# Designing a minibinder against VSH-1 associated protein 2

The site on VSH-1 associated protein 2 from Brachyspira pilosicoli posed a problem of mixed chemistry. Its strands and loops presented leucine, isoleucine and valine side chains among glycines, with charged and polar groups close by. A binder had to cover nonpolar surface without stripping those groups of water and leaving them unpaired.

Target sequence: MVHGNIIKQGLYSDSTNPVKAGMPVAIKNVDGKGVIVPYSVTDNAFIGVAIEDTIVYDESVEGAKNYTPSVSYEGQIDCIAGGALTIGDKVKPTENGFEKDEDGTATVGVVLKGAAKKGDWATVLFI

Starting binder, a helical design of 64 residues: DEFEEIVLEALRRPHSEEEFEEIERRIEEFAEQYPEDAPERIVLEAALKILRRRRREKRERNSQ

In silico complex, binder last:
């Protein structure tokens, strides 16, 4: 996965609501702490693309707690398409990944390398 | 492909002030061959926005 020069670190991720590599993530305030969650219509404070999955906590392994997946939000980033994408398309985050922003009102980036269908990887330039 | 190469070169590493100026100039000139609504021009203009932001942020970091 290619990301820009800047990534966000130190954000918590709850293993009961994990994020997945390539998917858009949002941030929530939980008891004064920033917690990353999958982007959705209700959790829509978009902050970037998860570089890696949340590690699921394994209670049988002492010390395998709290994981803060890195989030990339700047530059050239590989991410999951929520539908077909073509070079030059403006994209917005959705629950399915990054989708074409037809009216341009929620655009977070521009497609460098497209994807044929939902679930395929695309490359997006995040402005 | 020259299009993809110029975009990747621009974004793959930190640049000095002189390098930013040269790369931005190259992209501006390269983009002129495309119509304003061409996908390639849209991408090149997005790359320029990223470069200009990185250049600006580098200057602010160096002045603190």
């Amino acid at each position: 996965m290619v990301h820009g020069n800047i990534i966000k670190q130190g954000l918590y991720s709850d293993s009961t609501n994990p994020v997945k590599a390539g998917m858009p993530v949002a941030i929530k305030n939980v008891d004064g702490k920033g917690v990353i969650v999958p982007y959705s219509v209700t959790d829509n404070a978009f902050i970037g693309v998860a570089i890696e999955d949340t590690i699921v906590y394994d209670e049988s392994v002492e010390g395998a707690k709290n994981y803060t997946p890195s989030v990339s939000y700047e530059g050239q980033i590989d991410c999951i398409a929520g539908g077909a994408l073509t070079i030059g398309d403006k994209v917005k985050p959705t629950e399915n990944g990054f989708e074409k922003d037809e009216d341009g009102t929620a655009t977070v980036g521009v497609v460098l390398k497209g994807a044929a269908k939902k679930g395929d990887w695309a490359t997006v330039l995040f402005i | 492909d020259e299009f993809e190469e110029i975009v990747l070169e621009a974004l793959r590493r930190p640049h000095s002030e002189e390098e930013f100026e040269e790369i931005e100039r190259r992209i501006e000139e390269f983009a002129e061959q495309y119509p304003e609504d061409a996908p390639e021009r849209i991408v090149l203009e997005a790359a320029l926005k990223i470069l200009r932001r990185r250049r600006r942020e580098k200057r602010e970091r160096n002045s603190q």

All structures and outcomes described here were computed by a predictive model rather than measured, and real binding may differ. Each candidate was made from the best design so far, called the template, and compared with it. Substitutions always refer to the binder.

1. L8→D/I50→T/R54→Y was predicted to bind far more weakly than the starting design. Binder I50 had rested against target G75, L125 and F126, binder R54 had formed a salt bridge with target E74, and binder L8 had only grazed target Q76. The candidate could not be placed reliably. Losing nonpolar bulk and a charge pair together was a plausible cause.

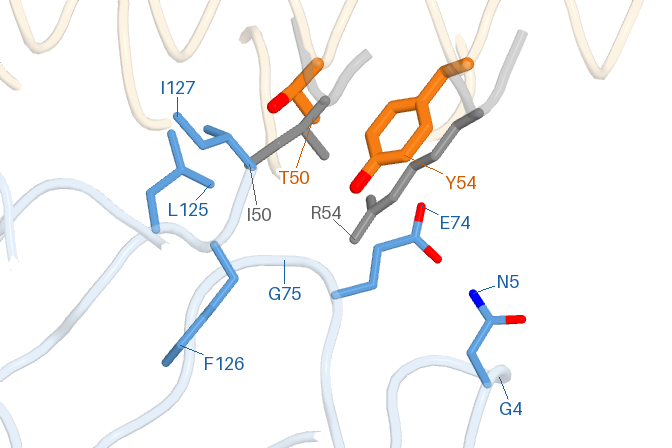
R54→Y and I50→T near target E74, G75, L125 and F126, with old side chains in gray, new ones in orange and target residues in blue. Here and below, any dashes link polar atoms that lie close in one sampled model; only those that persist from model to model count as bonds in the text.

2. F3→I/K49→M left predicted affinity about the same, and the template was kept. The binder's F3 ring had covered target I87 and L112, whereas the smaller isoleucine just reached I87. Methionine lay against target I127 as lysine had, suggesting that this contact needed no charge. Small gains and losses elsewhere may have cancelled out.

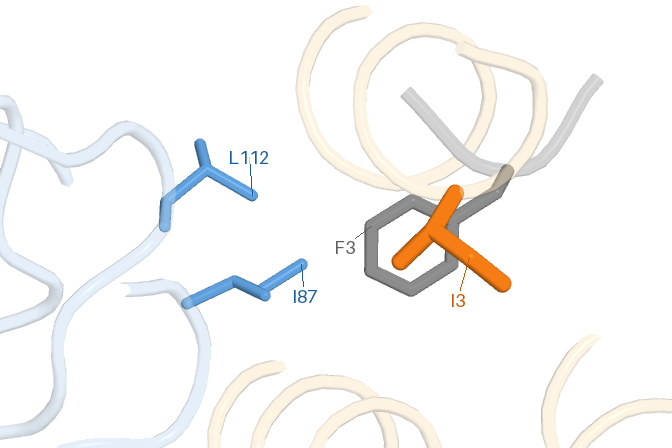
F3→I beside target I87 and L112.

3. L8→D/E24→I/E57→R outperformed the starting design in silico and became the template. Binder E57 had only brushed target I6, but arginine formed a salt bridge with target E74. Position 8 still grazed target Q76, and position 24, on helix 2, had no steady contact in either form. Replacing a negative charge with a positive one near a target carboxylate was the likeliest benefit, although it was not tested alone.

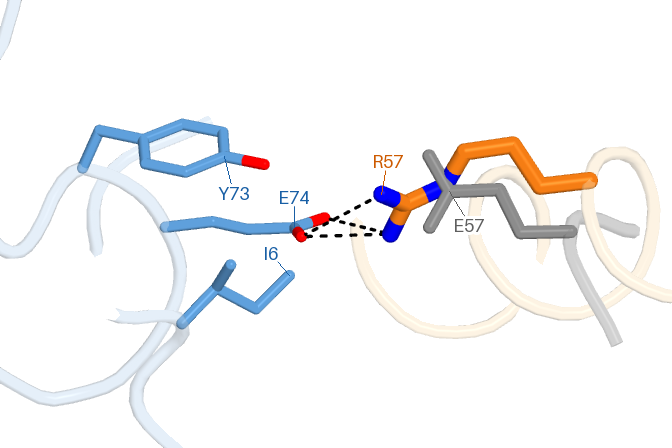
E57→R with target I6, Y73 and E74.

4. L11→A/R12→E was expected to reduce affinity sharply. On the template's first helix, L11 had contacted target L125 and R12 had leaned on target H3. No dependable arrangement emerged for the candidate. Alanine was probably too short to replace leucine, while glutamate shortened the neighboring side chain and reversed its charge, so either could have contributed.

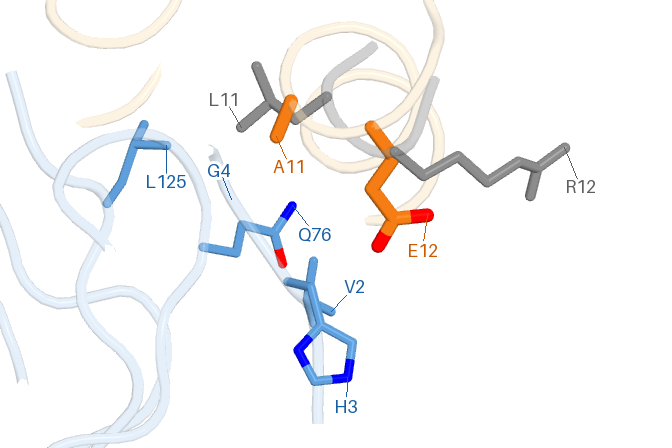
L11→A and R12→E with target H3, Q76 and L125.

5. D1→S/A47→T/K49→I was predicted to bind more tightly, and all three substitutions were carried forward. Binder K49 had no steady contact in this template, and isoleucine made light contact with target I127. Position 47 remained at the fringe of target L125, position 1 stayed free, and binder L11 loosened its contact with target L125. A nonpolar neighbor may have suited target I127, but these small shifts did not clearly explain the gain.

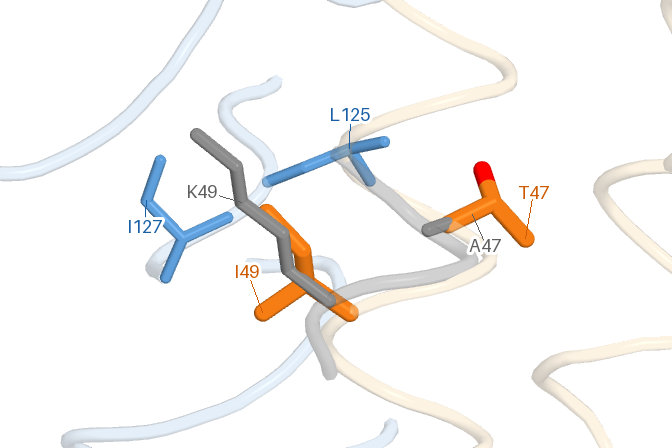
K49→I and A47→T near target L125 and I127.

6. L11→V/R53→I/R57→T underperformed badly in silico. Binder R53 and R57 had both paired with target E74, and R53 had also made hydrogen bonds to the backbone of target F126 and I127. Binder L11 had made only glancing contacts. The candidate's position was uncertain, most plausibly because two short, uncharged side chains could not sustain that polar network.

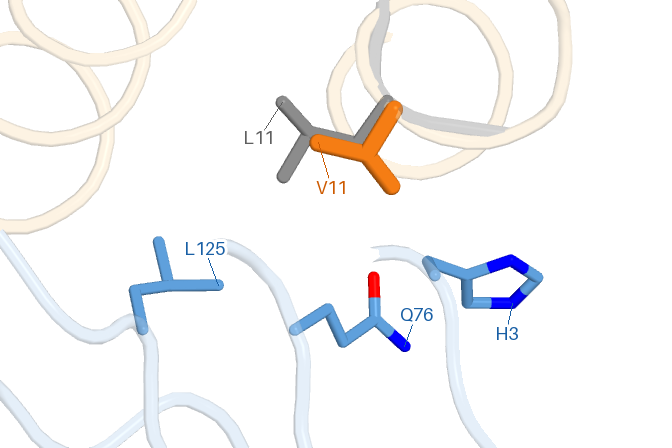
L11→V, overlaid on the template's pose, with target H3, Q76 and L125.

7. With P39→D/V43→I/R53→H, predicted affinity fell steeply. Binder P39 and V43 had both sat against target I87, and no reliable complex was obtained after the change. Aspartate would have put a charge beside that nonpolar residue, and isoleucine would have added bulk. Histidine, shorter than arginine and mostly neutral, was unlikely to preserve the salt bridge from binder position 53 to target E74. The three effects could not be separated.

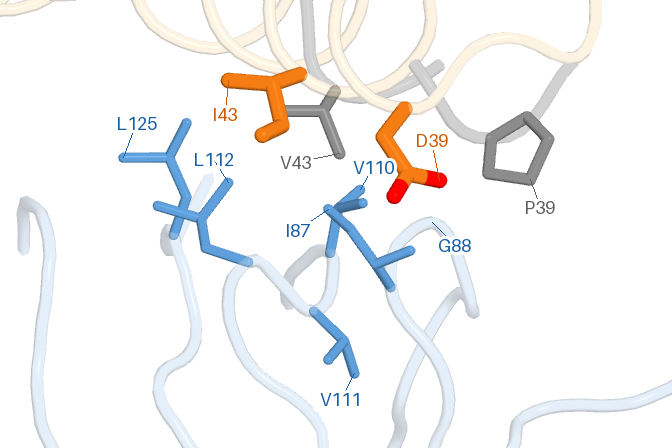
V43→I and P39→D with target I87, G88, V110 and L112.

8. F3→H/A46→G/I50→D was predicted to bind much more weakly. In the template, F3 had met target I87 and L112, A46 had met target L125, and I50 had met target G75 and I127. The candidate had no trustworthy placement. Burying aspartate is costly, histidine is more polar than phenylalanine, and glycine tends to destabilize helices, so each could have undermined the nonpolar face.

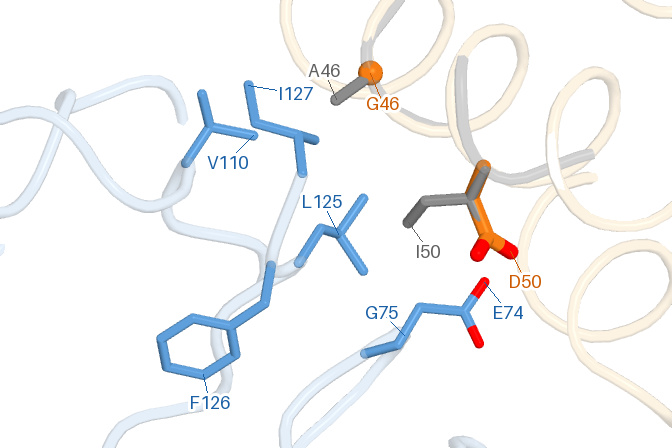
I50→D and A46→G, overlaid on the template's pose, with target G75, V110, L125 and I127.

9. F3→V/L11→E underperformed the template in silico. Valine kept neither of the ring's contacts with target I87 and L112. Glutamate, replacing a loosely engaged leucine, made a hydrogen bond to target N5 and lay against target Q76, while binder E4 and V7 gained contacts of their own. These additions apparently did not repay the loss of the ring, the cost of partly burying a carboxylate, or both.

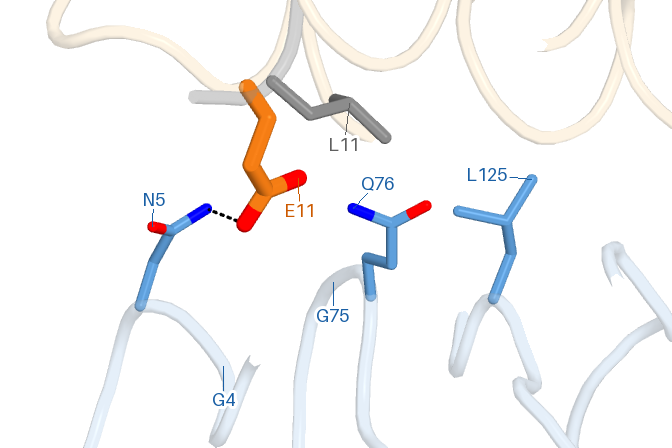
L11→E among target N5, Q76 and L125.

10. For L11→F/R53→E, a large reduction in affinity was expected. Binder R53 had engaged both target E74 and the backbone at the end of the target chain. Glutamate could not donate those hydrogen bonds and would probably repel target E74. Phenylalanine might also have crowded the space beside target H3, Q76 and L125, but the complex was too uncertain to confirm either explanation.

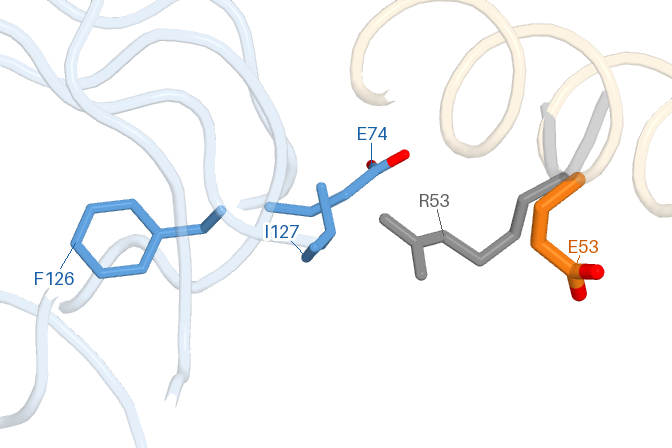
R53→E, overlaid on the template's pose, with target E74, F126 and I127.

11. I27→V/I42→E was expected to enhance affinity, and this candidate became the template. Binder I42 had contacted target G88 and V110, while glutamate kept only G88. Position 27 had no steady target contact before or after. Elsewhere, binder L11 settled back onto target L125 and binder I49 closed on target I127. Nearby target K90 may have favored an acidic residue, but no salt bridge was seen, and a subtle repacking of the helices was also possible.

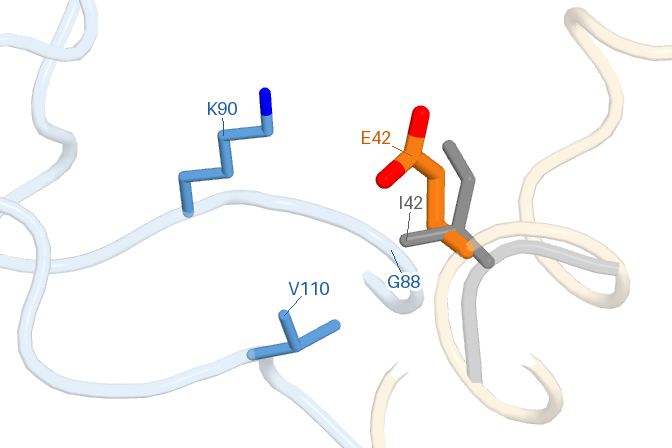
I42→E with target G88, K90 and V110.

12. E17→D/E18→G/E21→R performed about as well as the template in silico and was not adopted. All three positions lay on helix 2, without steady target contacts before or after. Binder I50 lost its contact with target I127 at no evident cost. Even a sizable change in charge seemed to matter little on this part of the binder.

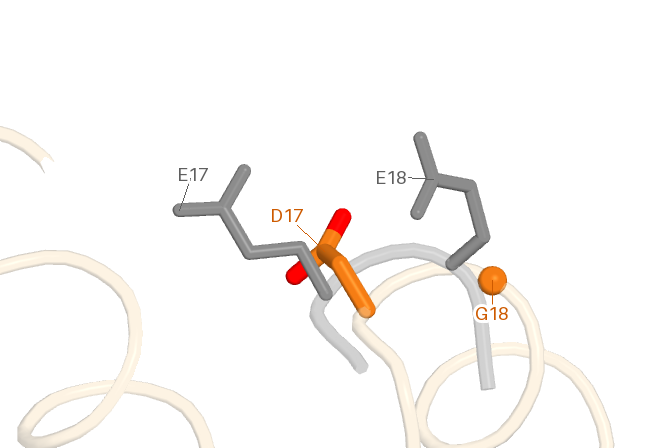
E17→D and E18→G, with no target residue close enough to be drawn.

13. E18→G/N62→L made no clear difference to predicted binding, so the template stayed. Neither position engaged the target in either form, and the contact between binder I50 and target I127 again dropped away. The added leucine presumably brought nothing because it had no target surface to cover.

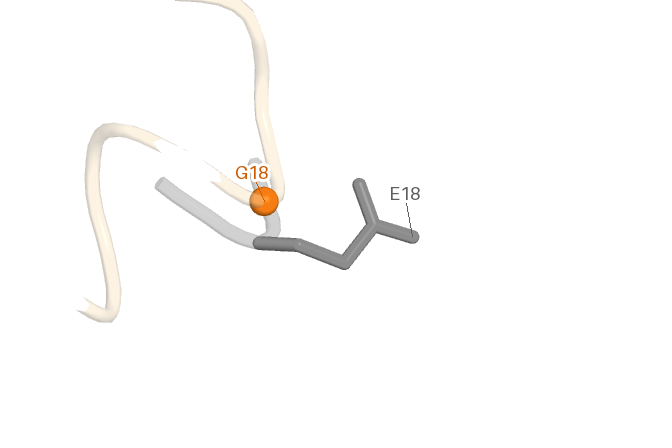
E18→G, with no target residue within drawing range.

14. P39→G/E42→Q/R54→P was predicted to bind far more weakly. Glycine only skimmed target I87, where proline had sat firmly, and glutamine kept the contact with target G88. Position 54 lost its light contacts with target H3, N5, E74 and G75. Along the same helix, binder A46 left target L125, binder I50 left target G75, and binder R53 lost its salt bridge to target E74. Such spreading losses were consistent with the new proline distorting helix 3.

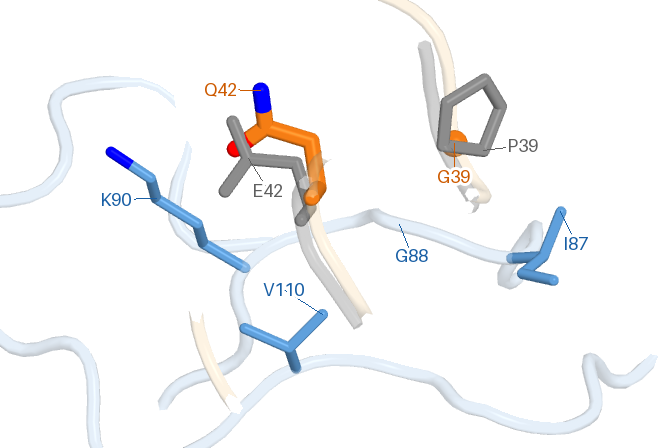
E42→Q and P39→G near target I87, G88, K90 and V110.

15. V7→Y/L11→V/R53→E underperformed by a wide margin in silico. Binder V7 had fitted against target L112, binder L11 against target L125, and binder R53 against target E74 and I127. The candidate could not be positioned with confidence. Charge reversal at position 53 was again a likely cause, although a bulky tyrosine and a shorter valine could also have spoiled the fit of helix 1.

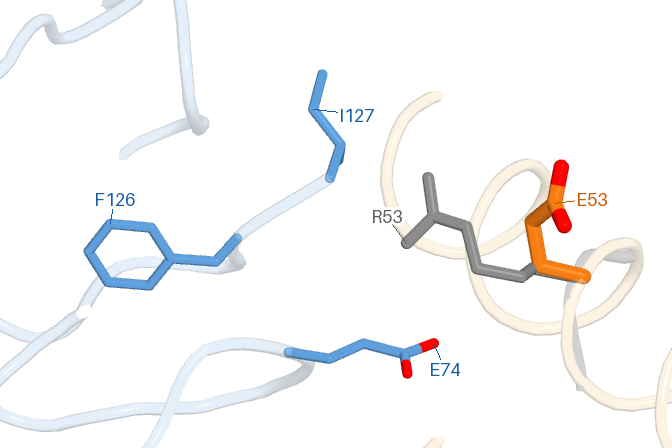
R53→E, superimposed on the template's pose, beside target E74, F126 and I127.

16. P39→G/R54→Q was expected to reduce affinity and was not kept. Glycine again made only faint contact with target I87 and G88, and glutamine lost arginine's light contacts around target E74. Binder I50 slipped from target G75, and binder R53 no longer nestled against target I127. The decline was milder than in candidate 14, which fitted glutamine being kinder to a helix than proline, though the two candidates also differed at position 42.

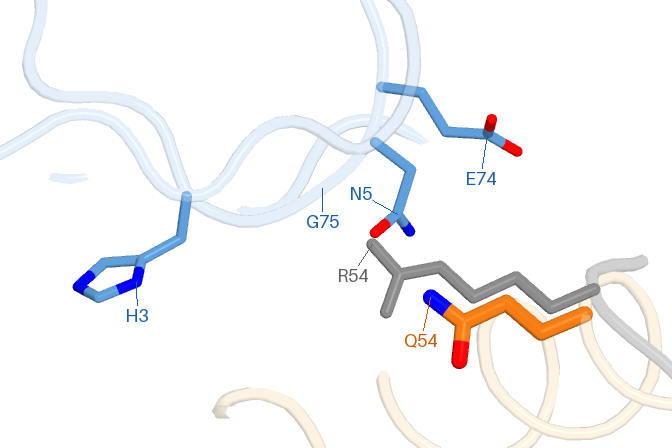
R54→Q with target H3, N5, E74 and G75.

The best design overall was candidate 11, which carried D1→S/L8→D/E24→I/I27→V/I42→E/A47→T/K49→I/E57→R. It was predicted to bind far more tightly than the starting design, and its interface was modelled with confidence.

Final sequence: SEFEEIVDEALRRPHSEEEFEEIIRRVEEFAEQYPEDAPEREVLEATLIILRRRRRRKRERNSQ

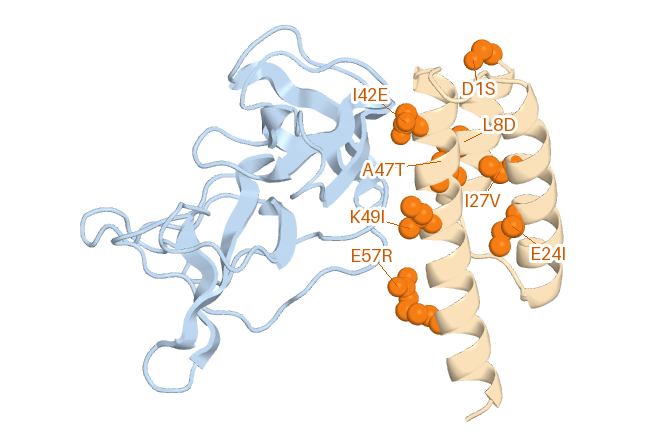
The whole final complex, with the target in pale blue, the binder in pale orange and side chains that differ from the start as orange spheres.

The predictions favored a nonpolar binder face built from helices 1 and 3. Binder F3, P39 and V43 gathered around target I87, while binder V7 and V43 covered target L112. Binder L11, the small A46, I49 and I50 together covered target V110, L125 and I127. Beside this face, the predictions favored long, positive side chains near target E74: binder R53, which also bonded to the target backbone, and binder R57, with R54 retained nearby. Glutamate was accommodated at binder position 42, next to target G88.

The changes to avoid, on these predictions, were replacing binder R53, putting polar residues at position 50, shrinking L11, giving up P39 or placing proline within helix 3. Each was tested only alongside other substitutions, so its individual cost remained an inference. Changes confined to binder positions 17, 18, 21 and 62 made little computed difference.